Biochemist: The target is pyridoxamine 5'-phosphate oxidase from Pseudonocardia: MLVVSDLDEFVAIAHRVVWATLATVDGRNRPRSRVVHPVWERTPDGLLGRVCTRATALKRAHIAHSPYASVSYWDPAHDVAVAECAAAWDPTPERTWPVFRAHPDPVGFDPESVFEGGTAHPQAAVLELRPWRLRWARAADLAAGRGHVVVTIGPPQPNRSPSNPGSTAVEAGR

The starting design is a 73-residue minibinder: MRRASPEEEARIVRYLYRLAEQFVEMDMEWHIVKSVAKRILRRNGIDPEEIIENLREYYHRLAREHERREERE

The predicted pose of the binder on its target:
Amino acid sequence: MLVVSDLDEFVAIAHRVVWATLATVDGRNRPRSRVVHPVWERTPDGLLGRVCTRATALKRAHIAHSPYASVSYWDPAHDVAVAECAAAWDPTPERTWPVFRAHPDPVGFDPESVFEGGTAHPQAAVLELRPWRLRWARAADLAAGRGHVVVTIGPPQPNRSPSNPGSTAVEAGR
Amino acid sequence: MRRASPEEEARIVRYLYRLAEQFVEMDMEWHIVKSVAKRILRRNGIDPEEIIENLREYYHRLAREHERREERE
């Protein structure tokens, strides 16, 4: 279930704020977070976020334990955006490096400059983020008396299960 | 913008090294640190090229040490 203009609004906030907090879950189910530089694109099924980062042993363990992540943008001008995502490592990051270069500064950057010795670094990686839920609020909308936005992306919840009041009439997936 | 005096430049460079230490501890990738450092240097009229390259070498040394500490967790 896809709402085209809503997704463009999320991306506009994300690319204006640029840096986000990414939360993962460790092996003892505790949240862990750090600042990252995601790049987003529209896809036929929703959005795809990409984080150029070192795939350290800890990050790999977190994603292996819980293949989800939450991304939060907050702007001091009171725009806020959150993406609740499935997370997975790009199996062929060498095919993805051009994506980061294709965007203008400050959204885009050269992955060669991220890693010691460039993208040949053994931990050079891309974490892919596929949102299943997006939320955002713009200060201009609040000032005009409009509220926040919630969009659910992904497969329907299992049929005949208790509904989730914040979702479309799909329901409990998984 | 005006150029930093030699004293101002020295103070700013020391600050950038401390900033790099903190950003390593916060698990922030080099290109984010570089972006912040370049902005500070340019706002103060300091040529960033040599300072950024030295800071990069320092950052990566610290980042390797930090990753080793985190692996013991």

How does it sit?

Structural biologist: The structures and the effects of mutations are all computational predictions, not measurements. In the binder's first connecting loop, Asp27 and Glu29 form salt bridges with target Arg54 and Lys59, while Met28 rests on target Val35. From helix 2, His31 hydrogen-bonds to target His37, and Ile32, Ser35 and Val36 gather around target Trp19. Helix 3 reaches the target's Glu116, Gln123, Thr56 and Leu58. This is our first reference.

Biochemist: What happens with the binder mutations Ile32 to Val and Glu73 to Gln?

Structural biologist: They are expected to hurt badly. Ile32 fits against target Trp19, Val36 and His37, whereas Glu73 has no lasting contact. Shortening that hydrophobic side chain is the likelier cause, but this design cannot be placed reliably.

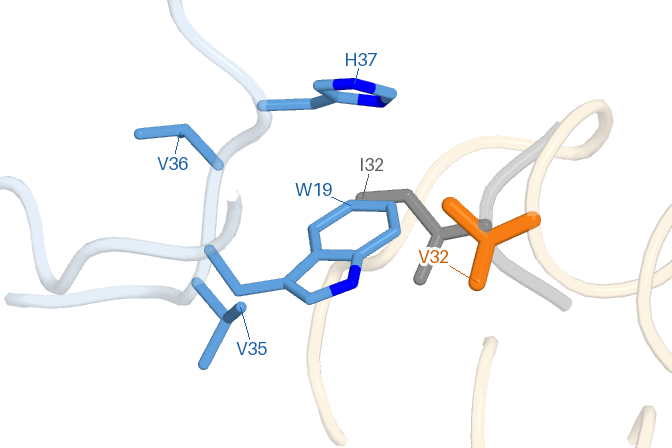
Ile32 to Val, with the old side chain gray, the new one orange, and target Trp19, Val35, Val36 and His37 blue. Each close-up shows one of several predicted models, with close polar atoms joined by dashes; the text follows the consensus of the predictions, so the two can differ.

Biochemist: And Glu29 to Lys with His31 to Ala?

Structural biologist: That pair is predicted to destabilize the complex greatly, leaving no dependable binding mode. Lysine would bring positive charge toward target Arg54 and Lys59, and alanine cannot keep the hydrogen bond to target His37. Either could be responsible.

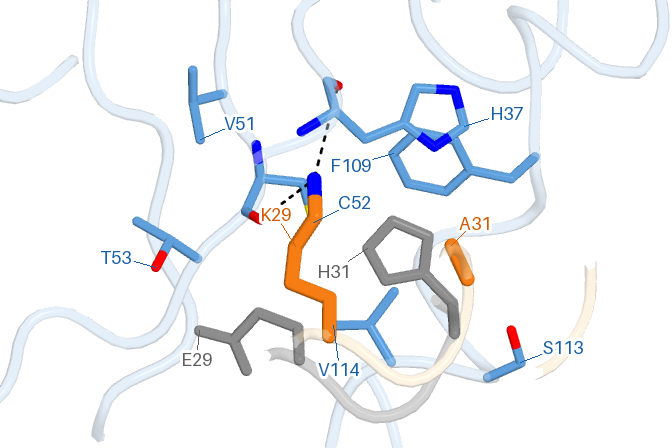
Glu29 to Lys and His31 to Ala near target His37, Thr53 and Phe109.

Biochemist: What about His31 to Ser, Arg56 to Gln and Glu67 to Asp?

Structural biologist: These are expected to help, and the design becomes the reference. Ser31 keeps the bond to target His37 with less bulk, perhaps letting binder Trp30 settle onto target Ser113 and Val114. Gln56 lies against target Ser113, and Asp67 gains a salt bridge to target Arg54. The credit cannot be divided.

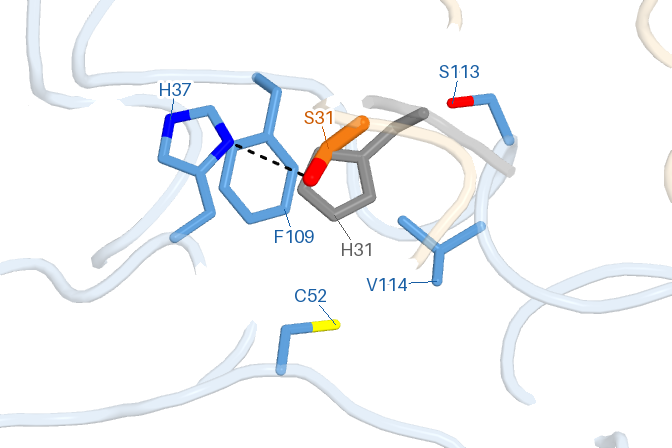
His31 to Ser beside target His37 and Phe109.

Biochemist: From there, Gln56 to Ser, His60 to Tyr and Asp67 to Tyr?

Structural biologist: A large destabilization is predicted. Tyr60 preserves histidine's contacts, but Ser56 no longer reaches target Ser113, and Tyr67 touches target Arg54 without pairing with its charge. Those losses seem the likelier explanation.

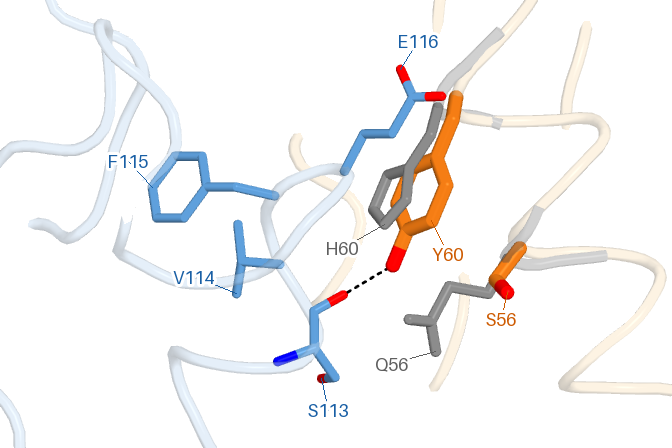
His60 to Tyr and Gln56 to Ser along target Ser113 through Glu116.

Biochemist: How about Asp27 to Gly, Glu29 to Arg, Ala63 to Leu and Glu73 to Tyr?

Structural biologist: They are expected to hurt severely, and the binder's placement becomes uncertain. Both loop carboxylates that paired with target Arg54 and Lys59 disappear, which probably spoils the charge match.

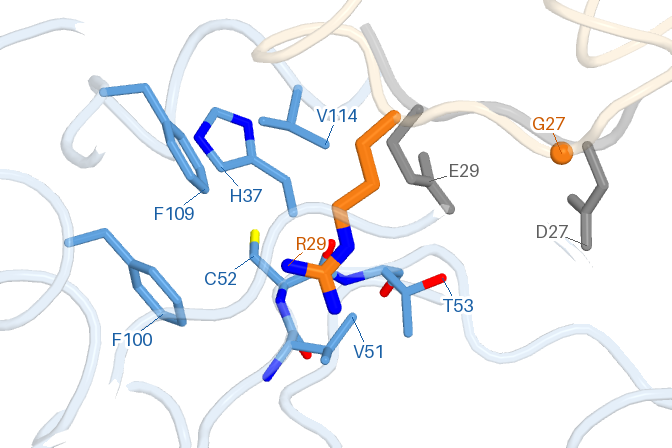
Glu29 to Arg and Asp27 to Gly, overlaid on the earlier pose, near target His37 and Thr53.

Biochemist: Asp27 to Gln, Met28 to Tyr, Trp30 to His and Ser31 to Val?

Structural biologist: Together they are predicted to destabilize the complex strongly. No trustworthy arrangement emerges, but Gln27 lacks the charge for salt bridges, and Val31 lacks the hydroxyl that bonded to target His37.

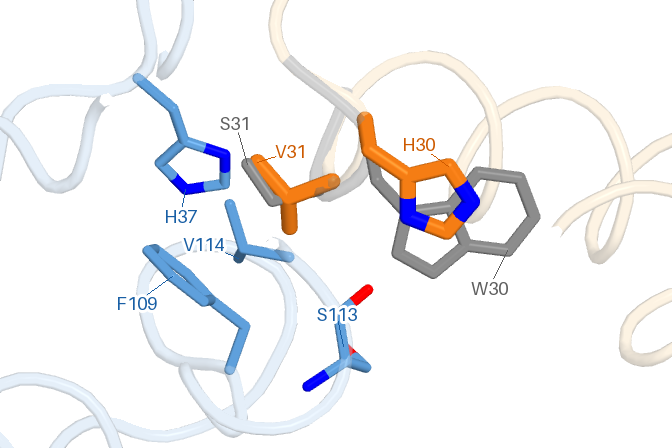
Ser31 to Val and Trp30 to His near target His37, Phe109 and Val114.

Biochemist: What of Glu29 to Trp, Lys38 to His, Ala63 to Tyr and Glu70 to Tyr?

Structural biologist: That set is expected to hurt greatly, with no clear docking position. Only Glu29 was closely engaged, bonding to target Thr53 and the Arg54 backbone, so I suspect the bulky ring replacing its carboxylate.

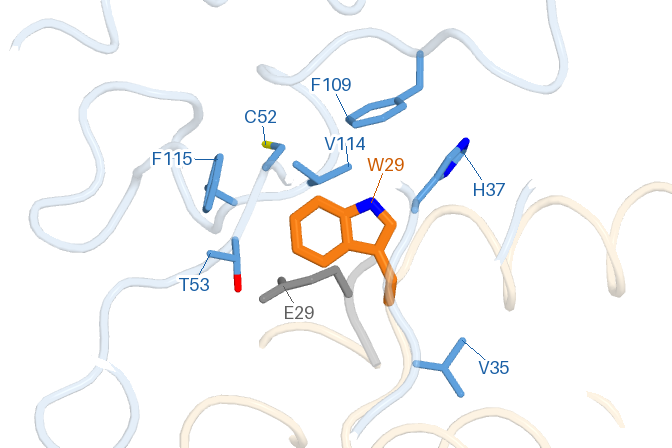
Glu29 to Trp near target His37, Cys52 and Thr53.

Biochemist: And Glu29 to Arg with Glu70 to Asp?

Structural biologist: The predicted destabilization is again large, and the pose unresolved. Glu70 only grazes the target, which points to the charge reversal at binder position 29, even with Asp27 still present.

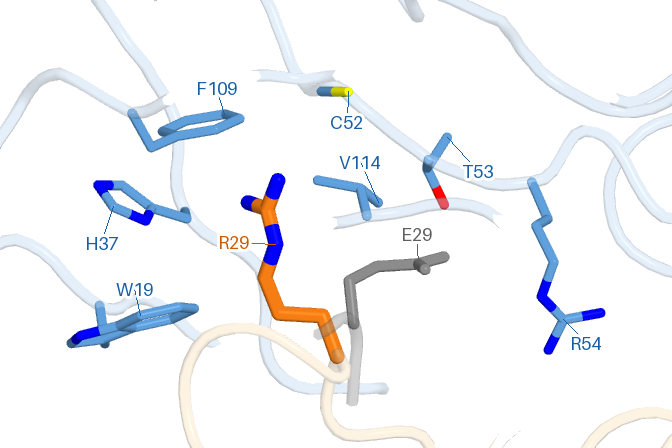
Glu29 to Arg beside target Thr53 and Arg54.

Biochemist: What do Trp30 to Phe, Ser31 to His, Glu70 to Gln and Glu73 to Gln do?

Structural biologist: They are expected to hurt. His31 touches target His37 without serine's hydrogen bond, and Phe30 only brushes target Ser113 and Val114. Binder Tyr59 and His60 also lose hydrogen bonds, so the larger residue at 31 may shift the fit.

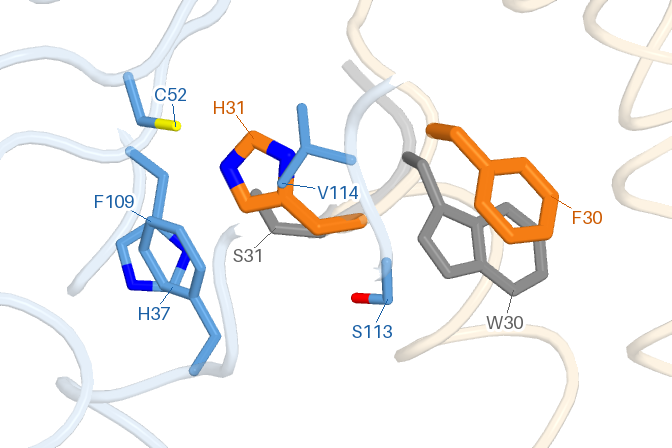
Ser31 to His and Trp30 to Phe near target His37, Ser113 and Val114.

Biochemist: And Arg14 to Ala, Glu29 to Asp, Trp30 to Phe and Glu73 to Gln?

Structural biologist: This combination is predicted to stabilize the complex and becomes the reference. Asp29 keeps the bonds to target Thr53 and Arg54, giving up Lys59 and touching Val114, while binder Asp27 gains a salt bridge to target Arg34. Phe30 still meets target Ser113; Ala14 and Gln73 make no consistent contact. The shorter acid may seat the loop better, though it is not isolated here.

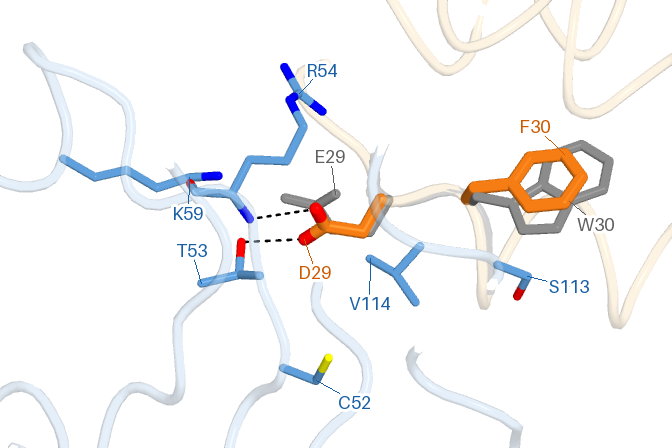
Glu29 to Asp and Trp30 to Phe near target Thr53, Arg54 and Ser113.

Biochemist: What about Met28 to Glu with Arg39 to His?

Structural biologist: Those are expected to hurt a great deal. Glu28 gains a hydrogen bond to the target's Val35 backbone, but binder Ser31 loses target His37 and Phe109, and His39 gives up a faint contact with target Trp19. Accommodating a charge beside that valine may displace helix 2.

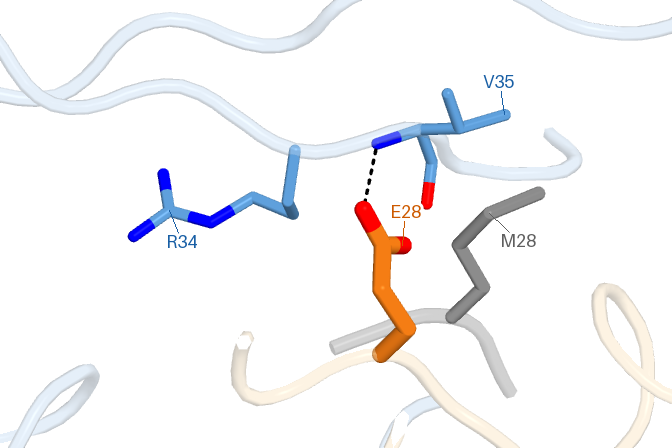
Met28 to Glu beside target Arg34 and Val35.

Biochemist: And Met28 to Ser with His60 to Phe?

Structural biologist: The pair is expected to help, giving a new reference. Small, neutral Ser28 bonds to the target's Val35 backbone, and binder Phe23 and Met26 now cover that valine, perhaps using room methionine vacated. Phe60 loses the bond to target Ser113 but stays against Val114, Phe115 and Glu116, a partly hydrophobic surface that plausibly suits it. Either mutation could carry the gain.

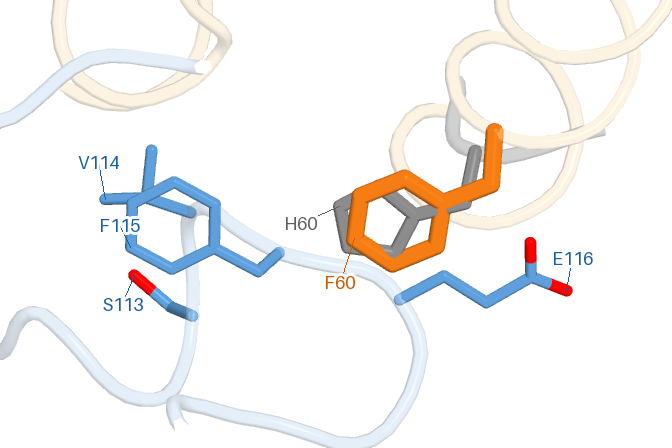
His60 to Phe beside target Val114, Phe115 and Glu116.

Biochemist: How do Ser35 to Ala and Arg39 to Tyr fare?

Structural biologist: They are predicted to destabilize the complex. Ala35 still meets target Trp19, but binder Val36 slips off that ring, and Tyr39 loses arginine's light contacts. Poorer coverage of the tryptophan may be the cost.

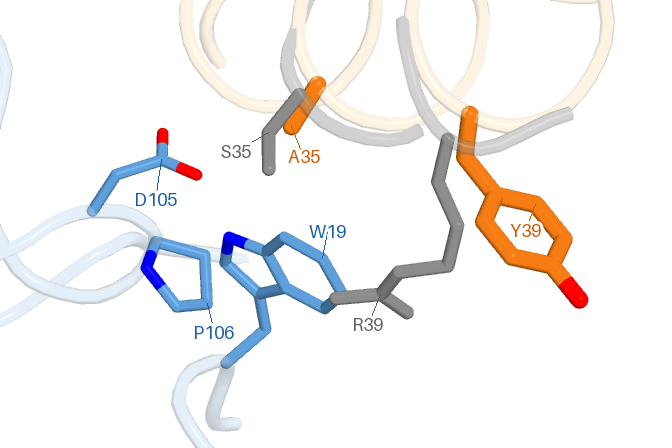
Ser35 to Ala and Arg39 to Tyr near target Trp19 and Pro106.

Biochemist: Ile32 to Val, Lys34 to Gly, Val36 to Ala and Arg43 to Glu?

Structural biologist: These are expected to hurt. Val32 stays docked this time but loses target His37, and Ala36 scarcely reaches target Trp19. Smaller side chains probably fill this patch less well, and glycine may also loosen helix 2.

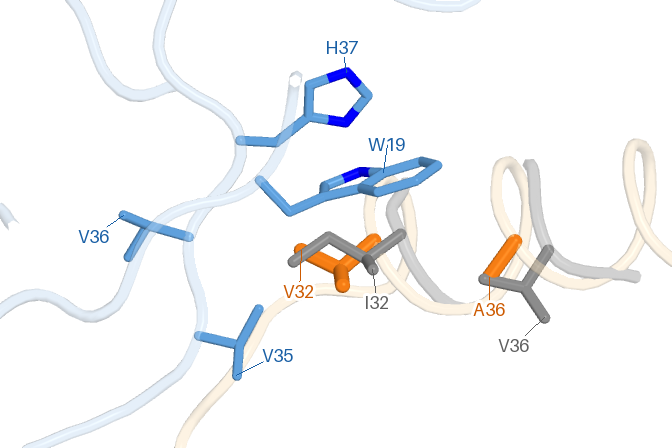
Binder Ile32 to Val and Val36 to Ala near target Trp19 and His37.

Biochemist: What about Tyr59 to Val, Phe60 to Tyr and Asp67 to Leu?

Structural biologist: They are predicted to destabilize the complex sharply. Tyr60 restores a bond to the target's Ser113 backbone, but Leu67 forfeits the salt bridge to target Arg54 and the hydrogen bond to Gln123. Val59 also loses a slight contact with that arginine. Removing the acid is my main suspect, though other mutations accompany it.

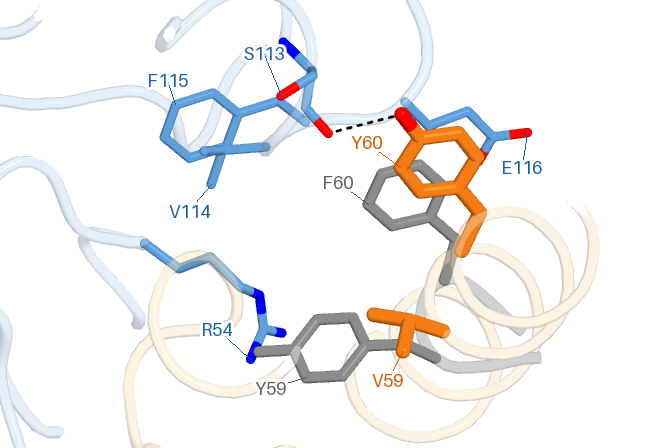
Phe60 to Tyr and Tyr59 to Val near target Arg54, Ser113 and Phe115.

Biochemist: Which design is best overall?

Structural biologist: The reference that acquired Ser28 and Phe60, carrying forward Ala14, Asp29, Phe30, Ser31, Gln56, Asp67 and Gln73. Its interface is confidently modelled, and its complex is predicted to be far more stable than the starting one.

Its sequence is: MRRASPEEEARIVAYLYRLAEQFVEMDSDFSIVKSVAKRILRRNGIDPEEIIENLQEYYFRLAREHDRREERQ

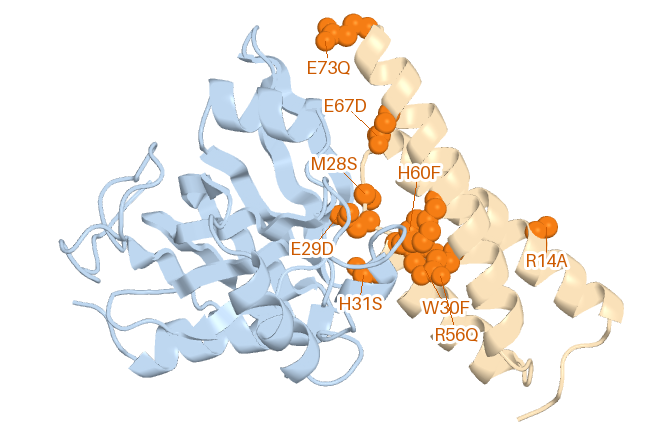
The final complex, with the target pale blue, the binder pale orange and the mutated side chains as orange spheres.

Biochemist: So what does this target want from a binder?

Structural biologist: The predictions favor acids around its basic patch: Asp27 pairing with target Lys59, Asp29 bonding to target Thr53 and the Arg54 backbone, and Asp67 pairing with target Arg54. They favor small hydroxyl side chains at binder positions 28 and 31, facing the target's Val35 backbone and His37.

Hydrophobic contact comes from binder Ile32 and Val36 on target Trp19, Phe23 and Met26 on target Val35, and Phe60 on target Val114 and Phe115. Binder Lys38 and Arg64 add salt bridges to target Asp105 and Glu116.

Because the mutations came in groups, each preference is an inference. Still, the predictions argue against basic or bulky residues at binder position 29, glutamate at 28, losing the acid at 27 or 67, and trimming the side chains that cover target Trp19.